Q: One aspartate in a loop of this target sits among arginine and lysine side chains from an antibody Fv. The target is a DUF2789 domain-containing protein from Pseudomonadota.

Target sequence: MQNHLRTLPELFAQLGLDETPEEFVRRHAPLAPDVALEEAPFWSDAQKAFLATELARDADWAILIDRLDARLRDAPDLPMH

Starting Fv: VH: QVQLVQSGAEVKKPGSSVKVSCKASGGSFSSHIISWVRQAPGQGLEWMGWILPLVDEINYAQKFQGRVIITADESSNTAYMELNSLKSEDTAVYYCAKKFRKYVIVGGYSYRKREVIWGQGTMVTVSS VL: DIVLTQTPLSLPVSLGDQASISCRSSQSLDSSYGQTNLHWYLQKPGQSPKLLIYKASNRASGVPDRFSGSGSGTDFTLKISRVEAEDLGVYFCSQDLPHSPITFGAGTKLELK

This is the structural model for those sequences.
């Protein structure tokens, strides 16, 4: 059994989102290059705070948040490892 | 385009306080860490603390705990560092630095670029 | 606090030389997904520091490809393939692990012989 790495569905559960990552990206892409992900208008205040804290501190969710950010800008996903 | 402009140099007596400002222009303010770092003449860099304004989260280096107060005013995009009970050893250039991420697409691939922008520095001289 | 030890503290060079600077951490700087929270700054005389390398090996915006960073865990190296006059100054490594105070190495002064 591999050591656990977090997944995008787990990030969505942490954010309280019911939709799949694919559905979310379809609904909200593209995010403009000059808009920070955590400042996008579709987040609640609690979601913004979580995203901002994880990104600013390079915490456990930061890489997955960066992958979501890339997908929202219609860019290819960066490989994990 | 992103800039941090700090308040001017100050000369202080021992036992007094100094408050240095750091105004950000261009780009976001609230969702980025603003750090304060000092450099005594001819010496290395010493981190003092940081603030994340969006959630008002503040962390101080242990050496400065109880003497430093870091704040931010989101309406003016300005961070402040106040250092109390000044001693001659506090003579230094005081910098603010803003850490953020810039998303860049190159050749069809997305990249995360760390950006760190520093203010010009504020010389604080403590002498009797 | 995490201690960063740089060697050498002074590195005299001639223009065109290769230069190599080491940074050793008192504990691992690795983070999830193979990322490493070790960064390099250059401070030229009379200037603020500028980010040079982030996450051990990624060049910051505008940094020439003669600069390269390597390493993981506790051992890191910054290399300059051919030193130019504009490269002179003090190089600092820095770490910003999410649950630790930010720390810096003491610096390496790159200077002409």
């Amino acid at each position: 059994m591999q050591n656990h790495l977090r997944t995008l569905p787990e990030l969505f559960a942490q954010l309280g989102l019911d939709e799949t990552p694919e559905e979310f990206v379809r609904r909200h892409a593209p995010l403009a290059p000059d808009v920070a992900l955590e400042e996008a208008p579709f987040w609640s205040d609690a979601q913004k705070a979580f995203l901002a804290t994880e990104l600013a501190r390079d915490a456990d969710w930061a890489i997955l948040i960066d992958r979501l950010d890339a997908r929202l800008r219609d860019a290819p996903d960066l490989p994990m490892h | 385009q992103v800039q941090l402009v700090q308040s001017g140099a100050e000369v202080k007596k021992p036992g007094s306080s100094v408050k240095v400002s750091c105004k950000a222009s261009g780009g976001s303010f609230s969702s980025h860490i603003i750090s304060w770092v000092r450099q005594a003449p001819g010496q290395g860099l010493e981190w003092m603390g940081w603030i994340l304004p969006l959630v008002d989260e503040i962390n101080y280096a242990q050496k400065f705990q109880g003497r430093v107060i870091i704040t931010a005013d989101e309406s003016s995009n300005t961070a402040y560092m106040e250092l109390n009970s000044l001693k001659s050893e506090d003579t230094a250039v005081y910098y603010c630095a803003k850490k953020f991420r810039k998303y860049v697409i190159v050749g069809g691939y997305s990249y995360r670029k760390r950006e760190v922008i520093w203010g010009q520095g504020t010389m604080v001289t403590v002498s009797s | 606090d995490i201690v960063l030890t740089q060697t050498p503290l002074s590195l005299p060079v001639s223009l065109g030389d290769q230069a190599s600077i080491s940074c050793r951490s008192s504990q691992s700087l690795d983070s999830s997904y193979g990322q490493t929270n070790l960064h390099w700054y250059l401070q030229k005389p009379g200037q603020s520091p500028k980010l040079l390398i982030y996450k051990a090996s990624n060049r910051a915006s505008g940094v020439p490809d003669r600069f390269s960073g390597s390493g993981s865990g506790t051992d890191f190296t910054l290399k300059i393939s051919r030193v130019e006059a504009e490269d002179l100054g003090v190089y600092f490594c820095s770490q910003d692990l999410p649950h630790s105070p930010i720390t810096f190495g003491a610096g390496t002064k790159l200077e002409l012989k």

What surrounds that aspartate?

A: The structures and binding effects here are all computed predictions, not measurements. Numbering runs sequentially along each chain, with no antibody scheme. Target Asp58 forms salt bridges with heavy-chain Arg101 and Arg114 and light-chain Lys55.

Q: What does heavy-chain Y103M do in CDR-H3?

A: Predicted binding is about the same. Tyrosine rests against target Arg73 and Ala75, and methionine against Asp69 and Arg73, apparently an even trade. The starting design remains the current lead.

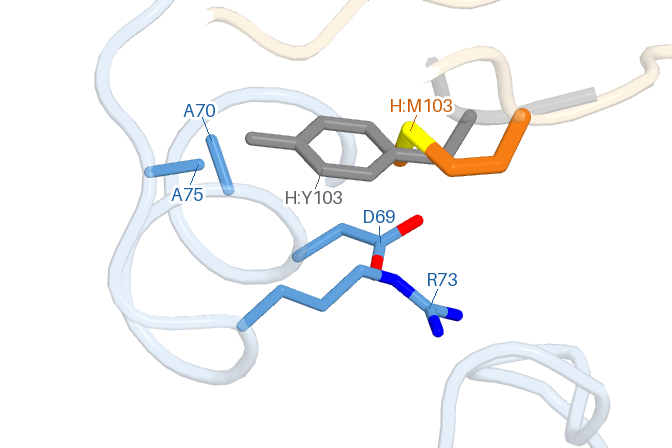
Heavy-chain Y103M, with the old side chain gray, the new one orange, and target Asp69, Ala70, Arg73 and Ala75 blue. Dashes in these pictures mark polar contacts in a single prediction; a bond that most other predictions lack is treated as absent in the text.

Q: And heavy-chain S110G, in the same loop?

A: It performs similarly in silico and is not kept. Glycine gives up serine's hydrogen bond to the backbone of target Pro76, which suggests that bond contributes little.

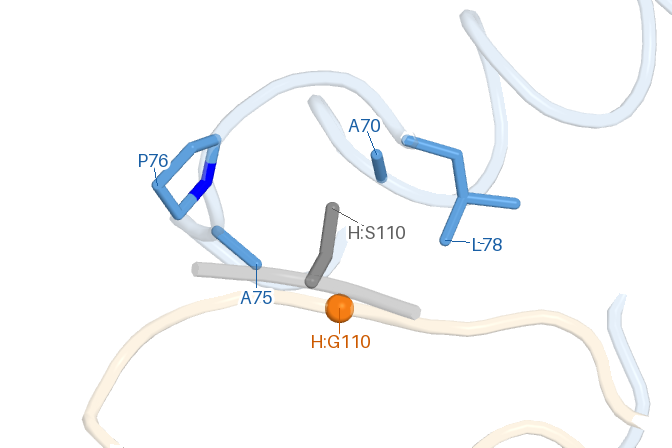
Heavy-chain S110G with target Pro76 and Leu78.

Q: What about light-chain Q35V in CDR-L1?

A: This variant is a better predicted binder and becomes the current lead. Valine keeps glutamine's contact with target Ile63 and adds Met80, so a nonpolar side chain plausibly suits this hydrophobic patch. Elsewhere, heavy-chain Tyr103 gains a hydrogen bond to target Arg73, while light-chain Tyr33 loses one to the backbone of target Arg6.

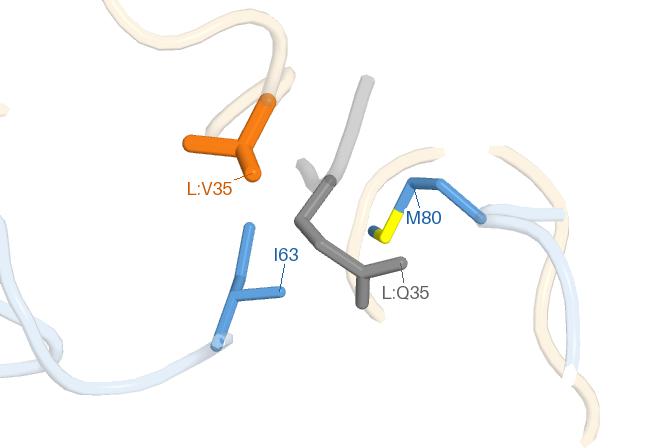
Light-chain Q35V with target Ile63 and Met80.

Q: How does heavy-chain R112K fare in CDR-H3?

A: It underperforms in silico and is dropped. In the current lead, arginine forms salt bridges with target Glu38, Asp66 and Asp69; lysine misses Glu38. Arginine's broad guanidinium group probably spans this acidic cluster better than a single amine.

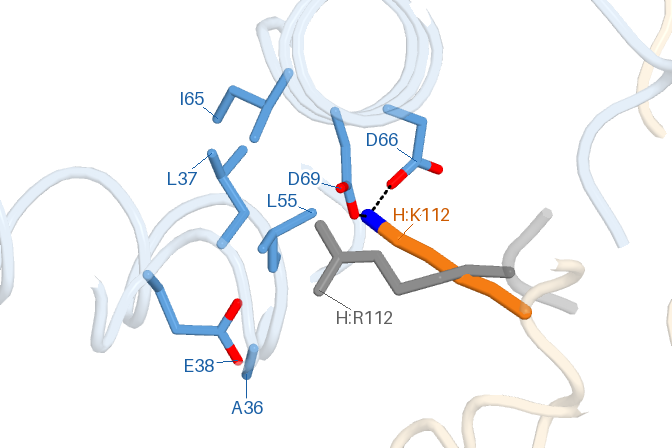
Heavy-chain R112K with target Glu38, Asp66 and Asp69.

Q: And heavy-chain L54N/R112K?

A: The pair is a far poorer predicted binder than the current lead. In CDR-H2, leucine grazes target Ala49, Ala52 and Thr53, whereas asparagine finds no lasting partner. Lysine now bridges only target Asp66, and the antibody shifts position, losing the contact between light-chain Val35 and target Ile63.

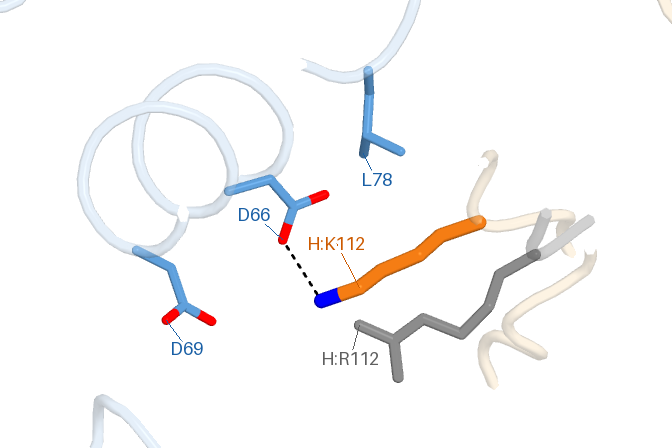
Heavy-chain R112K with target Asp66, Asp69 and Leu78, the old binder superimposed on the new pose.

Q: What happens with heavy-chain R114L in CDR-H3?

A: It outperforms the current lead in silico and replaces it. Arginine's salt bridge with target Asp58 gives way to a faint leucine contact, while light-chain Lys55 gains contact with target Ile63. With other positive groups already around Asp58, this arginine may be redundant, though the contacts do not fully explain the gain.

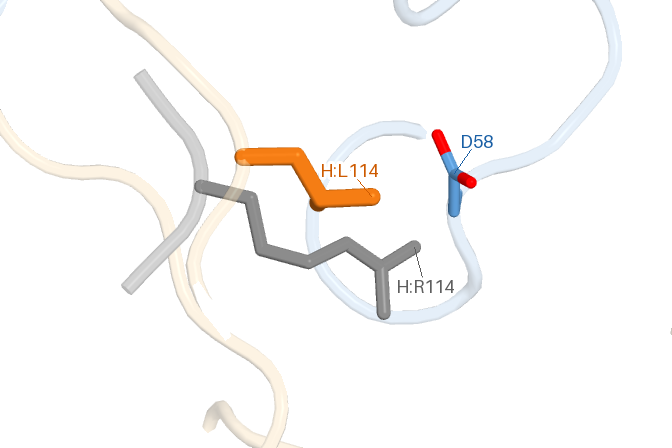
Heavy-chain R114L with target Asp58.

Q: And light-chain G34T in CDR-L1?

A: Expected binding holds level, so glycine stays. Threonine sits against target Leu5, which glycine hardly reaches, but the added contact brings no evident benefit.

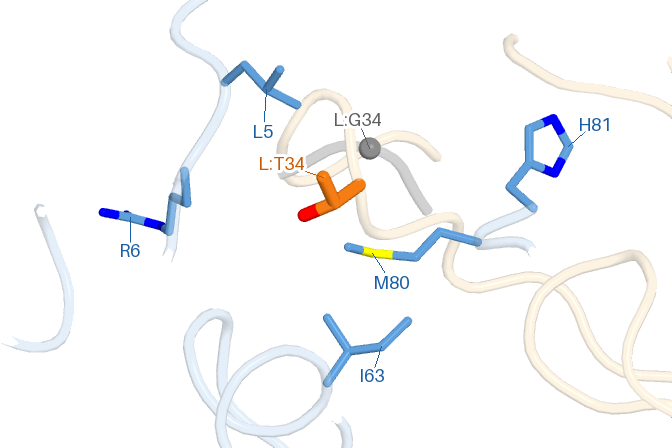
Light-chain G34T with target Leu5, Arg6 and Ile63.

Q: What about heavy-chain L54I/Y109R?

A: This variant is expected to be a much weaker binder. Isoleucine keeps leucine's contact with target Ala52. In CDR-H3, tyrosine lies along target Asp74, Ala75 and Pro76, while arginine meets Leu78 instead. The pose moves, and heavy-chain Tyr111 loses its hydrogen bond to the target Pro76 backbone. Losing the ring is a plausible cause, but neither mutation is isolated.

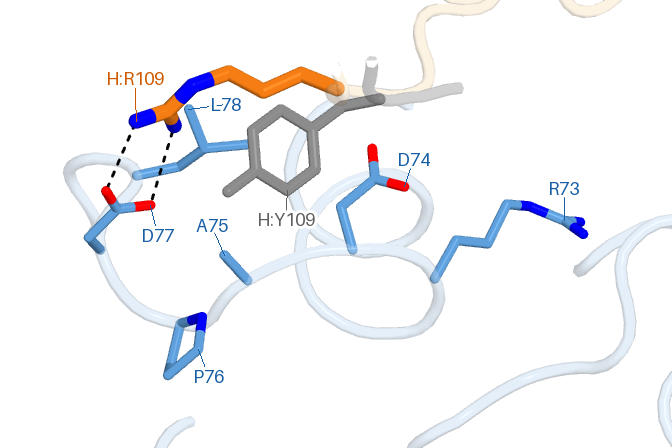
Heavy-chain Y109R with target Asp74, Ala75, Pro76 and Leu78.

Q: How does heavy-chain Y103F do?

A: It underperforms by a wide margin in silico. Tyrosine hydrogen-bonds to target Asp69 and Arg73 in the current lead; phenylalanine, lacking the hydroxyl, merely leans on Arg73, and the pose changes. Those bonds may matter here. The tolerated methionine replaces a tyrosine that does not make them in the starting design.

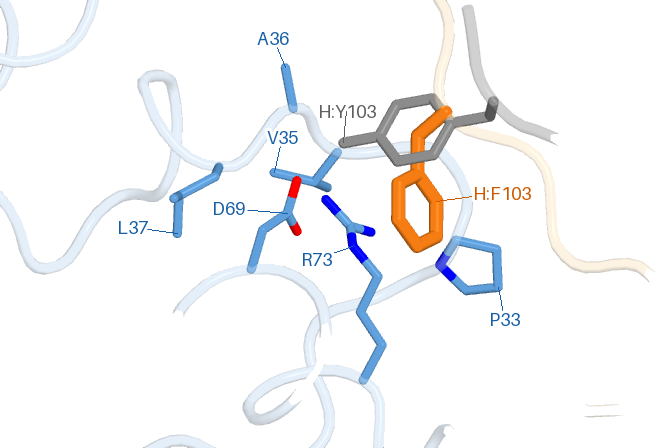
Heavy-chain Y103F with target Asp69 and Arg73.

Q: And light-chain S32Q in CDR-L1?

A: There is no real change in predicted binding, and serine stays. Both side chains only brush target His4, suggesting a peripheral position.

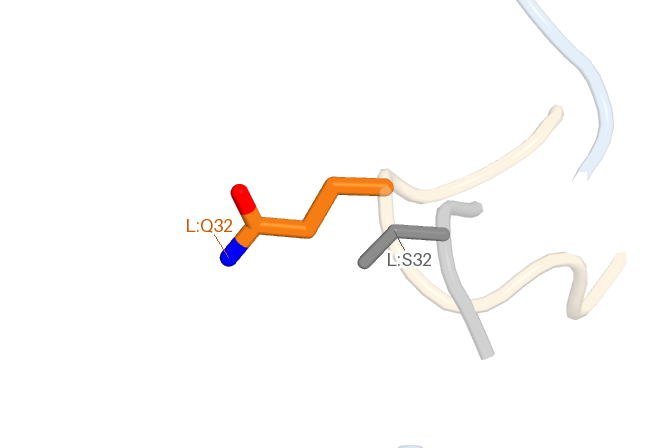
Light-chain S32Q, the old binder superimposed on the new pose, with no target residue near enough to draw.

Q: What does heavy-chain Y109E/R112T do?

A: It gives a far poorer predicted binder, docked differently. Glutamate loses tyrosine's contacts with the target loop at Asp74 to Pro76. Threonine still touches target Asp66 but cannot replace arginine's salt bridges. Adding negative charge while removing positive charge probably suits this acidic surface badly.

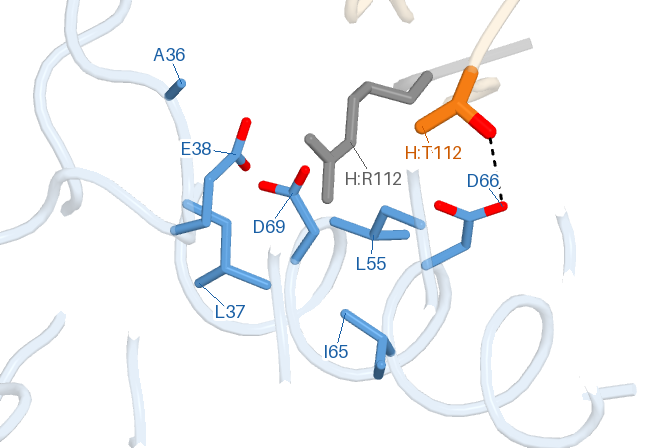
Heavy-chain R112T with target Glu38, Asp66 and Asp69.

Q: And heavy-chain Y109E/light-chain S32N?

A: Much weaker binding is expected. Glutamate again finds no stable contact, while asparagine skims target Gln2 in place of serine's His4. The antibody shifts, and heavy-chain Tyr111 leaves target Ala70 and Ala75. The missing tyrosine is the likelier cause, though the mutations are not separated.

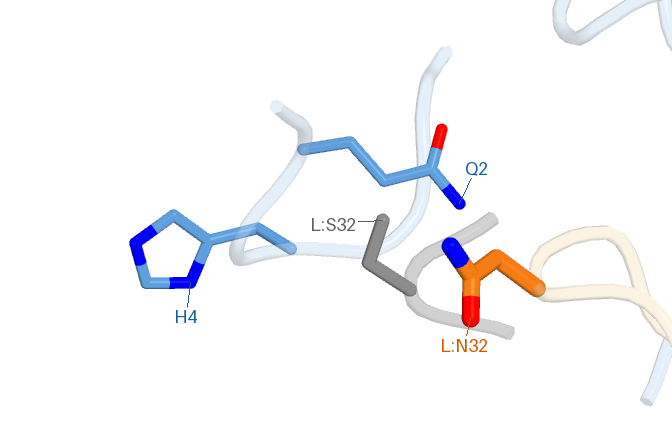
Light-chain S32N with target Gln2 and His4.

Q: What about heavy-chain S31G/Y103I?

A: It roughly matches the current lead in silico and is not kept. In CDR-H1, glycine, like serine, only grazes target Ala56. Isoleucine exchanges tyrosine's hydrogen bonds for contact with target Asp34, so those bonds are not indispensable. New contacts elsewhere, including heavy-chain Ile33 with target Ala56, may compensate.

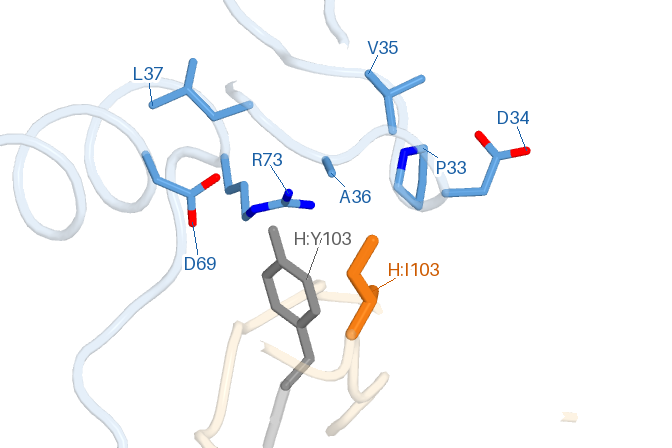
Heavy-chain Y103I with target Asp34, Asp69 and Arg73.

Q: And heavy-chain Y103F/Y109R?

A: This is a poorer predicted binder. Phenylalanine contacts target Asp34, Val35, Ala36 and Arg73 without tyrosine's hydrogen bonds, and arginine scarcely reaches target Asp74. Heavy-chain Tyr111 also loses contacts. The setback is smaller than with Y103F alone, so the effects do not appear simply to add.

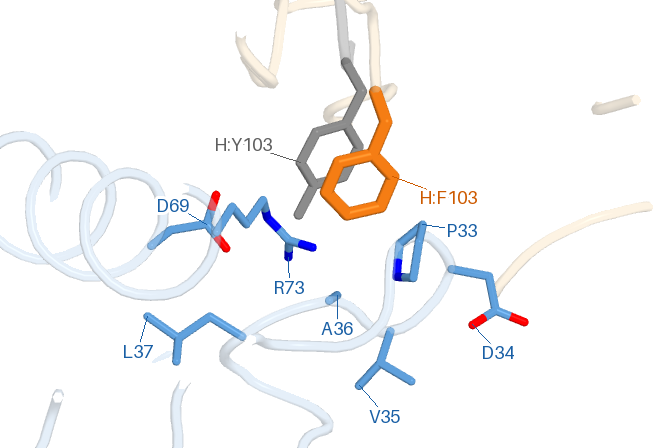
Heavy-chain Y103F with target Asp34, Val35, Ala36 and Arg73.

Q: How does heavy-chain L52W fare in CDR-H2?

A: Predicted binding is essentially unchanged, so leucine stays. Tryptophan extends the contact from target Ala56 to Thr53 and Arg57, but heavy-chain Lys99 loses its salt bridge with target Asp58, perhaps offsetting that.

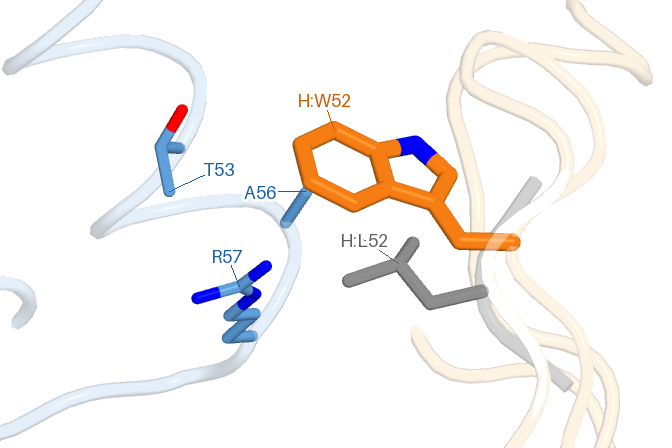
Heavy-chain L52W with target Thr53, Ala56 and Arg57.

Q: And heavy-chain S31K/light-chain N37Y?

A: The variant is expected to be a stronger binder and becomes the current lead. Lysine keeps serine's slight contact with target Ala56 and just reaches Glu39. In CDR-L1, asparagine has no consistent partner, whereas the longer tyrosine hydrogen-bonds to both the backbone and side chain of target Asp60. Light-chain Lys55 also gains a hydrogen bond to the target Asp58 backbone. The contacts point toward tyrosine, but the gain belongs to the pair.

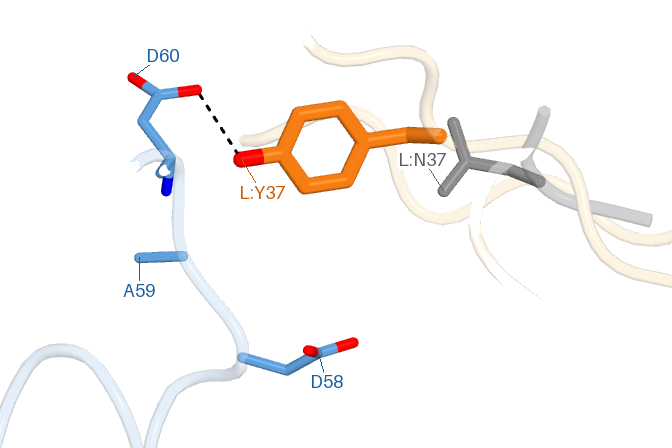
Light-chain N37Y with target Asp58, Ala59 and Asp60.

Q: Which design is best overall?

A: The one carrying heavy-chain S31K/R114L and light-chain Q35V/N37Y. It is a far better predicted binder than the start, with a confidently modelled interface.

Its sequence: VH: QVQLVQSGAEVKKPGSSVKVSCKASGGSFSKHIISWVRQAPGQGLEWMGWILPLVDEINYAQKFQGRVIITADESSNTAYMELNSLKSEDTAVYYCAKKFRKYVIVGGYSYRKLEVIWGQGTMVTVSS VL: DIVLTQTPLSLPVSLGDQASISCRSSQSLDSSYGVTYLHWYLQKPGQSPKLLIYKASNRASGVPDRFSGSGSGTDFTLKISRVEAEDLGVYFCSQDLPHSPITFGAGTKLELK

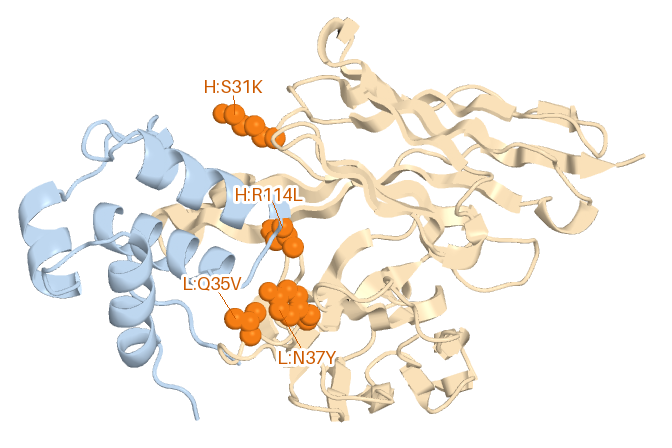
The final complex, target pale blue and binder pale orange, with side chains that differ from the start as orange spheres.

Q: What does this target want from a binder?

A: The predictions favor well-placed positive charge: heavy-chain Lys99 and Arg101 and light-chain Lys55 around target Asp58, and arginine rather than lysine at heavy-chain 112, facing target Glu38 and Asp66. Not every salt bridge helps, since leucine is preferred at heavy-chain 114.

They also favor tyrosines: heavy-chain Tyr109 and Tyr111 around target Pro76, heavy-chain Tyr103 at target Asp69 and Arg73, and light-chain Tyr37 at target Asp60, the last assessed only alongside heavy-chain Lys31. Small, nonpolar valine suits light-chain 35.

They argue against phenylalanine at heavy-chain 103 and against charged replacements for heavy-chain Tyr109, although those appear only in paired mutations. Extra bulk at heavy-chain 52 or light-chain 32 and 34 brings no predicted gain.